Antibody variants against an iron-sulfur cluster assembly accessory protein

The target is an iron-sulfur cluster assembly accessory protein from Pseudomonadota: MFTVTPAAAEQIIKSAREGQMEGMPLRIAARRETDGSIQYAMGFADETTENDLTFSESGVTIVIAPSSIDLLNGCTLDYVQLDDGEYNFIFLNPNDPNYTPPPADDSGTEHAL

The starting antibody Fv, numbered sequentially along each chain, is: VH: QVQLVQSGAEVKKPGASVKVSCKAFGYTSEFQSIHWVRQAPGQGLEWVGWIKPFNGDTNYAQKFQGRVTMTRDTSISTAYMELSRLRSDDTAVYYCARRDVRNLNSYIWGQGTMVTVSS VL: DIQMTQSPSSVSASVGDRVTIACRASESIGSYLNWYQQRPGKAPQLLIYAASKLASGVPSRFSGSGSGTDFTLTINSLQPEDFATYYCQQRGSKSATFGGGTKLEIK

This is the structural model for those sequences.
């Protein structure tokens, strides 16, 4: 299952309003590269097909094409402040070799500092 | 693997304008800023500004305010930087750069676009 | 915009030497400072982020320190591949200004 944190959902809704794209679904795509890593794509889309996985999470409509579903299974989309002070979306994806899981005693992100 | 491919070299006269393009190939996010950075021959790196693709918001270095315009067309994954009222000290290689979505602490850079301003 | 002052502008050193490069911000930027390495004819590559954290794949002979306005990049036991130009970049504001660079040359 793909999930979206409240922080990420809030930022997606804010971004849709700022970009004049309210009500547009957010398309998320993933592709495994030859080195085993996962590439991600994310953006507002104005069309879907019947084969797409479409669902709502925290007030955001998410669209995932069939080819991406297995790669995104168990992935969480979050919006966090990085160590350089810039806020970004991150993919917490157990299927990604670059993923570091959060601490076992908390459902949140790892406490770095 | 994401690649940023920039438009070809330009030769301009003083007072003209130049528009450089930066097209992304591969999987990208519209929510990550695209930076423009220039480097004059034999000189250091100079940040020009950034654009956020999803809404078109920009931030320009003070030195370039009033002369630079950054735009994008998300339908073709392309960002643009236009610099007007060119002068000889605008001669530089212009780079676009964005965060690598696989490692958000690193950047992917375009190959650079040489802009030469000469009389 | 926050101005970044880098020193020295150039340094000549030998393989095995220790080199220290300084960077000063015109106002406090916390720890939001990056260091880049640029080899001739190549795009810059990130070495250090958040003042002191090594980017992926960067050798441990590189280290960064400082906070506020004063920052240092240290290269221990120089290797032949380390002869390049080094830039600091601030991220403590909406802008992303660079220092003037430090060219590290082989003696």
């Amino acid at each position: 299952m793909f999930t979206v944190t409240p922080a990420a959902a809030e930022q997606i809704i804010k971004s849709a309003r700022e970009g004049q794209m309210e009500g547009m679904p957010l398309r998320i795509a993933a592709r495994r590269e030859t080195d085993g890593s996962i590439q991600y794509a994310m953006g507002f889309a104005d069309e879907t097909t019947e084969n797409d996985l479409t669902f709502s999470e925290s007030g955001v409509t998410i669209v995932i094409a069939p080819s991406s579903i297995d790669l995104l299974n168990g992935c969480t989309l979050d919006y966090v402040q990085l160590d350089d002070g810039e806020y970004n979306f991150i993919f917490l994806n157990p299927n990604d070799p670059n993923y570091t899981p959060p601490p076992a005693d908390d459902s949140g992100t790892e406490h770095a500092l | 693997q994401v690649q940023l491919v920039q438009s070809g070299a330009e030769v301009k006269k003083p007072g003209a304008s130049v528009k450089v393009s930066c097209k992304a190939f591969g999987y990208t996010s519209e929510f990550q800023s695209i930076h423009w950075v220039r480097q004059a021959p034999g000189q250091g790196l100079e940040w020009v500004g950034w654009i956020k693709p999803f809404n078109g918001d920009t931030n320009y270095a003070q030195k370039f305010q009033g002369r630079v315009t950054m735009t994008r067309d998300t339908s073709i994954s392309t960002a643009y930087m236009e610099l007007s009222r060119l002068r000889s000290d605008d001669t530089a290689v212009y780079y676009c750069a964005r965060r690598d979505v696989r490692n958000l602490n690193s950047y992917i850079w375009g190959q650079g676009t040489m802009v030469t301003v000469s009389s | 915009d926050i101005q970044m002052t880098q020193s020295p502008s150039s340094v000549s050193a030998s393989v095995g030497d220790r080199v220290t490069i300084a960077c000063r911000a015109s106002e406090s930027i916390g720890s939001y400072l990056n260091w880049y390495q640029q080899r001739p004819g190549k795009a810059p590559q990130l070495l250090i982020y958040a003042a002191s954290k090594l980017a992926s794949g960067v050798p441990s002979r590189f280290s960064g320190s400082g906070s506020g306005t004063d920052f240092t990049l240290t290269i221990n036991s120089l290797q032949p591949e380390d002869f390049a130009t080094y830039y600091c970049q601030q991220r403590g504001s909406k802008s992303a200004t660079f220092g003037g660079g430090t060219k590290l040359e082989i003696k």

All structures and effects on binding described here come from computed models of the complex, not from measurements.

With the starting design as the template, what does heavy-chain N55S do? The modelled interaction gets weaker. N55 in CDR-H2 rests against E18 on a target helix, which the shorter serine may fail to reach. The variant has no reliably predicted binding position.

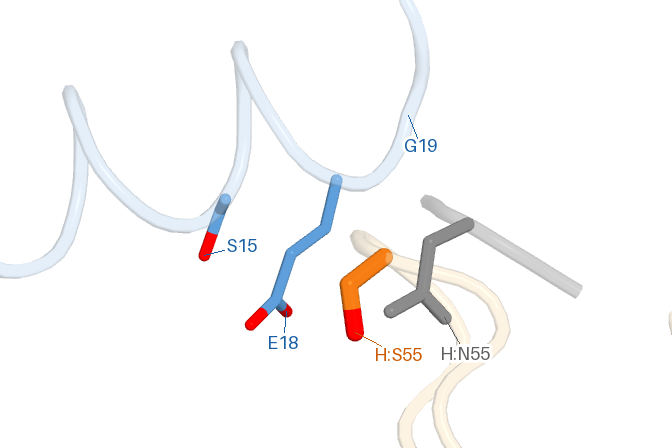
Heavy-chain N55S near target S15, E18 and G19, with the old side chain gray, the new one orange and target residues blue. In every panel, a dashed line is a polar contact in that particular model; the text follows the consensus of the predictions, so the two can differ.

How does heavy-chain F31L fare in CDR-H1? It is expected to hurt. The phenylalanine sits among target S15, L26, M42, F44 and F89, a mostly hydrophobic patch. Leucine probably fills this space less well, although its own contacts are uncertain.

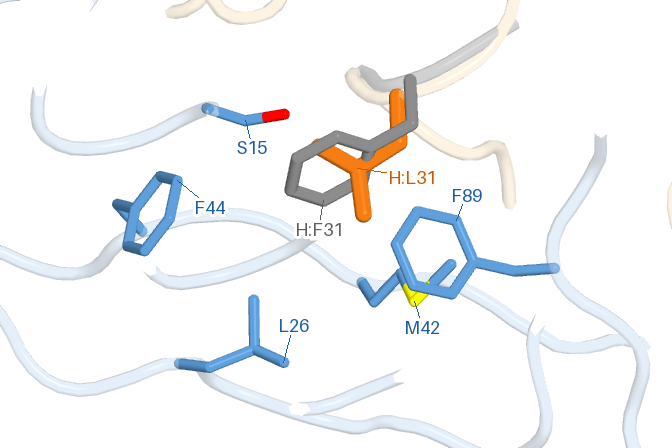
Heavy-chain F31L among target S15, L26, M42, F44 and F89.

What follows from heavy-chain Y27I in the same loop? The modelled interaction weakens. Tyrosine lies across target strand residues A29, A30, R31, Q39, Y40 and A41. The variant cannot be placed with confidence, but a compact, branched isoleucine seems unlikely to cover as much surface as a flat ring.

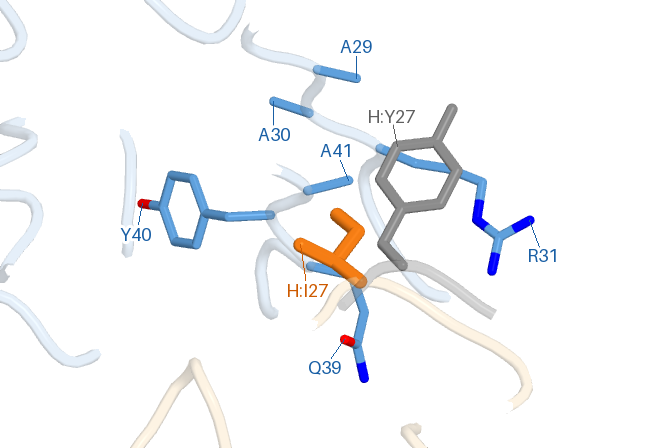
Heavy-chain Y27I laid onto the template's pose, with target A29 to R31 and Q39 to A41.

What is the effect of heavy-chain R102F in CDR-H3? This mutation is expected to hurt. Arginine forms a salt bridge with target D35, hydrogen-bonds to S37 and touches I38 and Q39. Phenylalanine can make neither polar link, which may be why no dependable arrangement of the complex emerges.

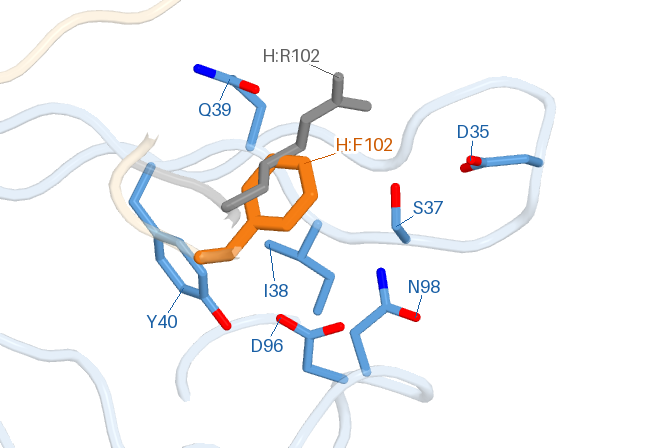
Heavy-chain R102F beside target D35, S37, I38 and Q39.

What happens with light-chain Y32G in CDR-L1? Predicted binding gets weaker. The tyrosine leans on target D83, D84 and G85. Glycine removes that packing surface and may also loosen the antibody loop, though how the variant sits remains unclear.

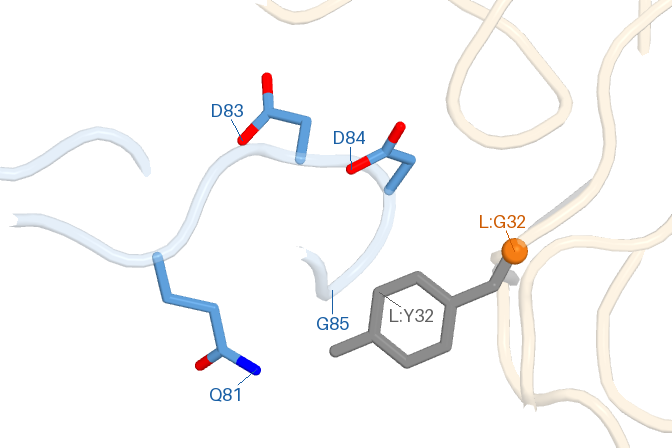
Light-chain Y32G laid onto the template's pose, with target Q81, D83, D84 and G85.

How does heavy-chain E30M in CDR-H1 compare? The modelled interaction gets stronger, and this variant becomes the template. Both residues touch target G43, while the glutamate's backbone hydrogen bond to target M42 is not seen in this model. The contacts do not explain the gain, though an uncharged side chain may be easier to bury here.

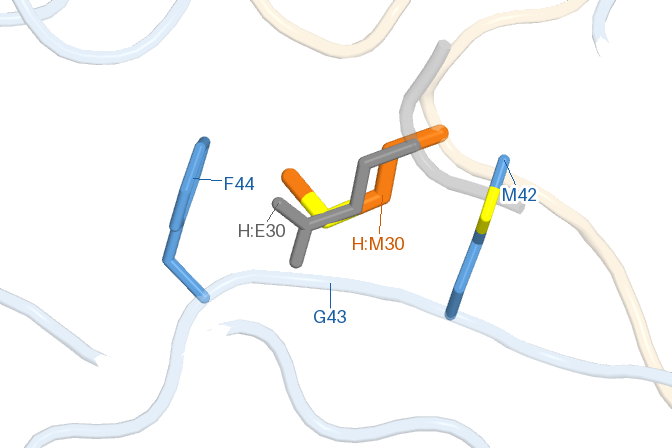
Heavy-chain E30M next to target M42, G43 and F44.

What does heavy-chain R102W do to this template? It makes the modelled interaction much weaker, leaving the antibody's placement uncertain. Arginine pairs with target D35, hydrogen-bonds to S37 and lies against Q39. Tryptophan lacks the positive charge, and its rigid bulk is probably a poor substitute for a flexible polar side chain.

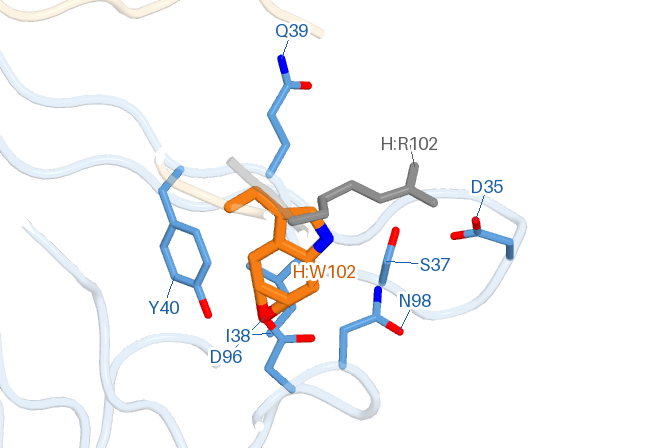
Heavy-chain R102W beside target D35, S37, I38 and Q39.

Further along CDR-H3, what comes of heavy-chain L104W? It is expected to hurt. Leucine makes a hydrophobic contact with target L82 and I90. Tryptophan may be too large for that spot, but there is no trustworthy model of its contacts to confirm this.

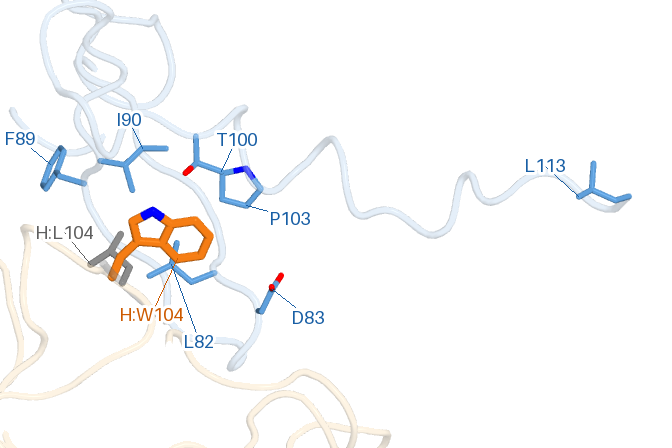
Heavy-chain L104W near target L82, D83, F89 and I90.

And heavy-chain N105M, one position along? This one is expected to help, and it joins E30M in the template. Asparagine has no consistent contact with the target, whereas methionine settles against target L82 and D84. Its longer, nonpolar side chain plausibly extends the packing around L82. Light-chain Y32 loses its contact with target D83 in this model.

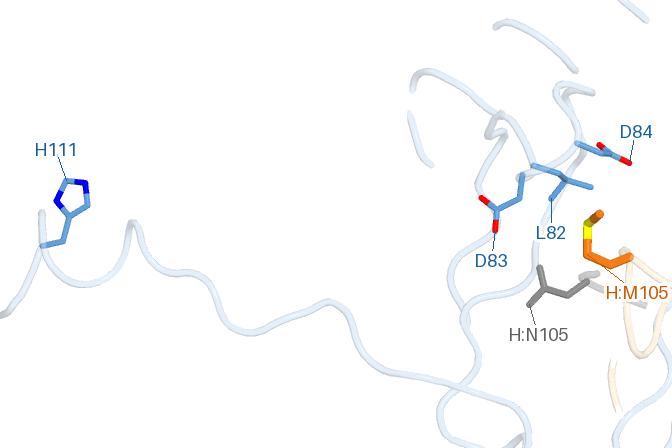
Heavy-chain N105M with target L82, D83, D84 and H111.

How does the complex respond to heavy-chain F31Y? The modelled interaction becomes weaker. The antibody shifts, and tyrosine keeps target M42 and F89 but trades S15, L26 and F44 for F91. New hydrogen bonds form to target N88 and E86, yet heavy-chain T28 and M30 lose the backbone bonds to target M42 that both make in the current template. The added hydroxyl may fit poorly in the hydrophobic patch.

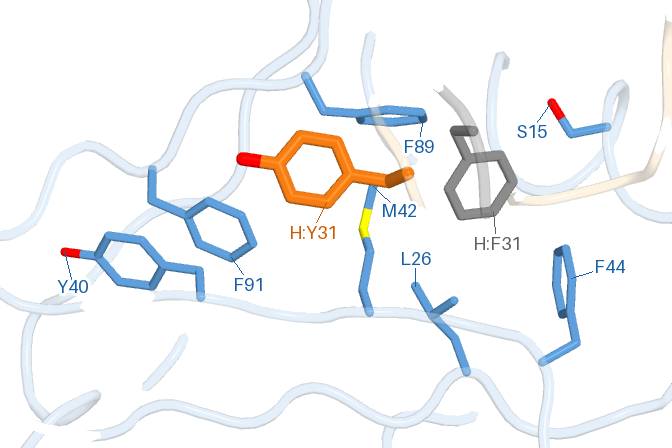
Heavy-chain F31Y among target S15, L26, M42, F44, F89 and F91.

What about light-chain R91L in CDR-L3? The mutation is expected to hurt. Leucine touches target D84 and E86 but cannot keep arginine's salt bridge to E86, suggesting that packing alone serves this acidic patch less well. Elsewhere, heavy-chain D57 comes close to target E18, bringing like charges together.

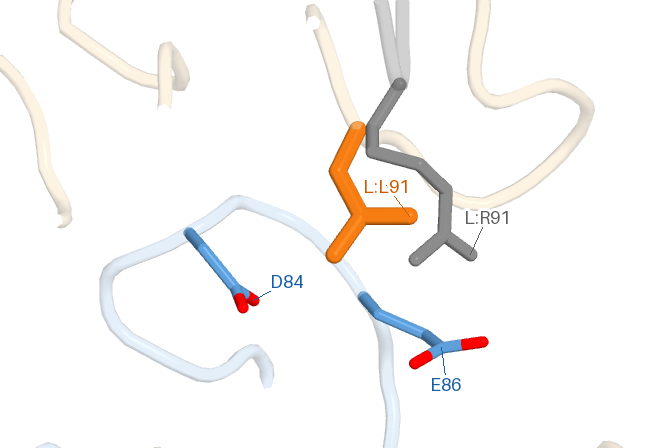
Light-chain R91L beside target D84 and E86.

Where does heavy-chain R99H in CDR-H3 leave the design? Its modelled interaction is far weaker. Arginine bridges to both D84 and E86 of the target while resting on L82. Histidine is shorter and mostly uncharged at neutral pH, so it probably cannot sustain those bridges. The prediction settles on no convincing binding position.

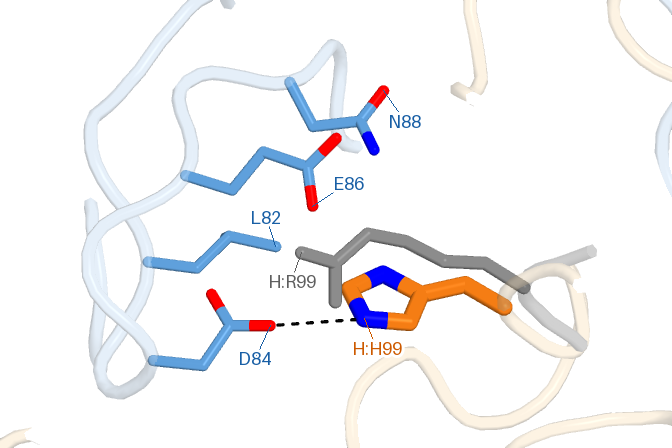
Heavy-chain R99H near target L82, D84, E86 and N88.

What does heavy-chain V101T do in the same loop? The modelled interaction gets much stronger, and the mutation is carried into the template. Valine only grazes target Q39 and Y40. Threonine, similar in size but bearing a hydroxyl, hydrogen-bonds to Q39 and the backbone of Y40, and also packs against Y40. Around it, heavy-chain D100 gains a hydrogen bond to target Q39, heavy-chain V2 contacts that same residue, and heavy-chain R102 packs against target S37. One small polar group appears to organize a wider network.

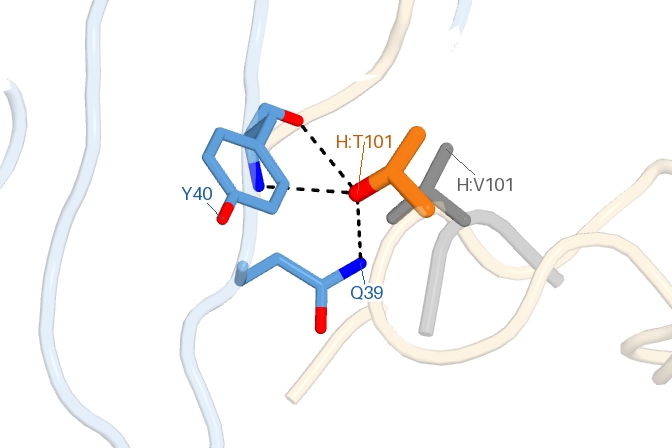
Heavy-chain V101T with target Q39 and Y40.

How does light-chain A50K in CDR-L2 fare? Predicted binding is about the same, so the template keeps alanine. Lysine retains the contact with target D83 and adds salt bridges to D83 and E110. However, light-chain K53 stops packing against target D83, and heavy-chain M30 and M105 lose target F44 and L82, respectively. Gains and losses may cancel.

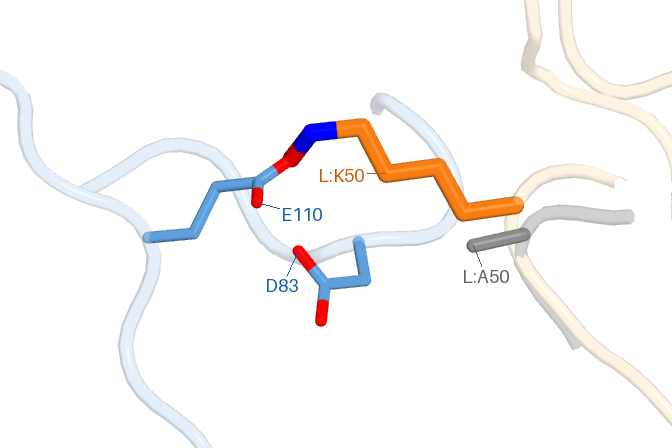
Light-chain A50K beside target D83 and E110.

What happens when heavy-chain F31L is made on the present template? It is expected to hurt badly. Leucine contacts target M42, F89 and F91 but gives up S15, L26 and F44. The antibody shifts, losing the backbone hydrogen bonds from heavy-chain Q1 to target E33 and from heavy-chain T28 to target M42. As with tyrosine, the result suggests that phenylalanine's particular fit holds the loop in place.

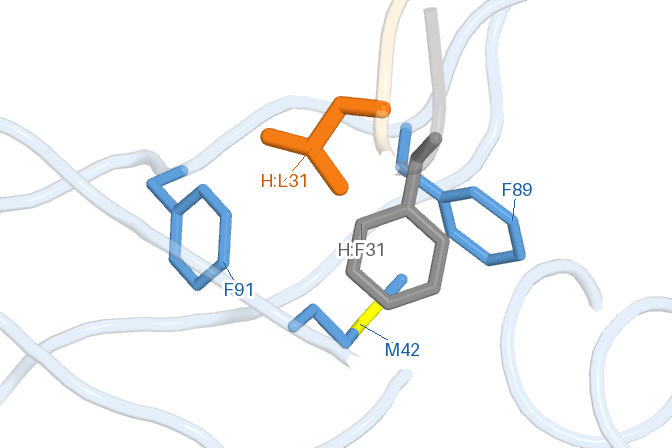
Heavy-chain F31L with the template laid onto the new pose, near target M42, F89 and F91.

What is the outcome of light-chain Y32F? The modelled interaction is essentially unchanged, and tyrosine stays in the template. Phenylalanine covers the same target residues, D83, D84 and G85. Taken with the glycine variant, this suggests that the ring matters and the hydroxyl adds little.

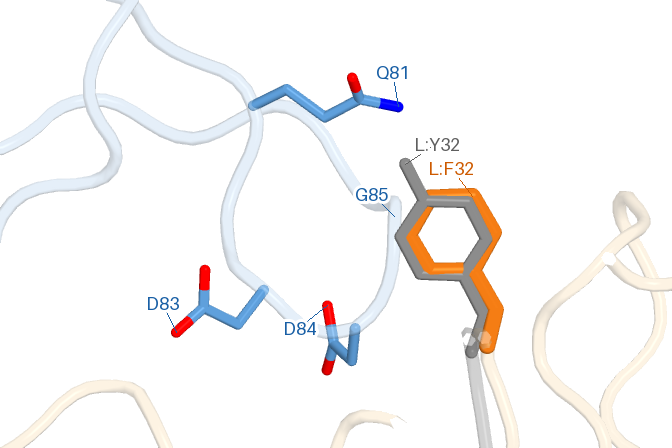
Light-chain Y32F against target Q81, D83, D84 and G85.

How does heavy-chain R102L compare with the template? The modelled interaction is weaker. Here arginine makes a salt bridge with target D35, touches S37 and Q39, hydrogen-bonds to Q39 and has a backbone hydrogen bond to N98. Leucine keeps only the packing against Q39. Like the aromatic replacements, it probably suffers from lacking arginine's charged, hydrogen-bonding tip.

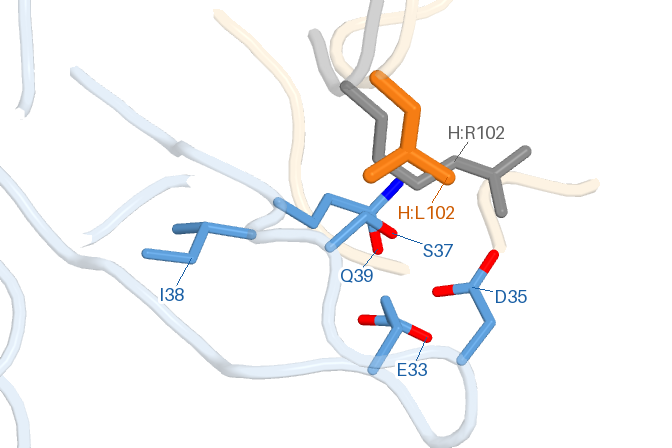
Heavy-chain R102L near target E33, D35, S37, I38 and Q39.

The best design of the series carries heavy-chain E30M, V101T and N105M. Its interface is confidently predicted, and its modelled interaction is much stronger than that of the starting design.

Its sequence is: VH: QVQLVQSGAEVKKPGASVKVSCKAFGYTSMFQSIHWVRQAPGQGLEWVGWIKPFNGDTNYAQKFQGRVTMTRDTSISTAYMELSRLRSDDTAVYYCARRDTRNLMSYIWGQGTMVTVSS VL: DIQMTQSPSSVSASVGDRVTIACRASESIGSYLNWYQQRPGKAPQLLIYAASKLASGVPSRFSGSGSGTDFTLTINSLQPEDFATYYCQQRGSKSATFGGGTKLEIK

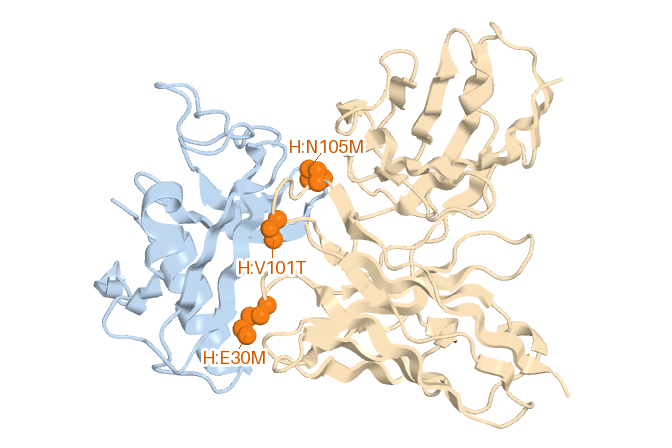
The whole final complex, with the target pale blue, the antibody pale orange and the side chains of heavy-chain M30, T101 and M105 as orange spheres.

Against this target, the predictions favor a CDR-H1 that combines aromatic packing with backbone pairing. Heavy-chain Y27 spreads over the target's strands, and heavy-chain F31 fits the hydrophobic patch around target L26, M42, F44 and F89. Between them, heavy-chain T28 and M30 bond to the backbone of target M42, with methionine preferred to glutamate at position 30.

In CDR-H3, they favor a small hydrogen-bonding threonine at heavy-chain 101 for target Q39 and Y40, arginine at heavy-chain 102 for target D35, and medium-sized hydrophobic residues at heavy-chain 104 and 105 around target L82. The target's acidic D83, D84 and E86 are best met by positive charge from heavy-chain R99 and light-chain K53 and R91, together with a tyrosine or phenylalanine ring at light-chain 32.

The models argue against replacing these arginines with uncharged residues, removing the rings at heavy-chain 27 or light-chain 32, shortening heavy-chain N55 to serine or enlarging heavy-chain L104 to tryptophan. Even leucine and tyrosine are poor substitutes for heavy-chain F31, and an extra positive charge at light-chain 50 brings no clear predicted gain.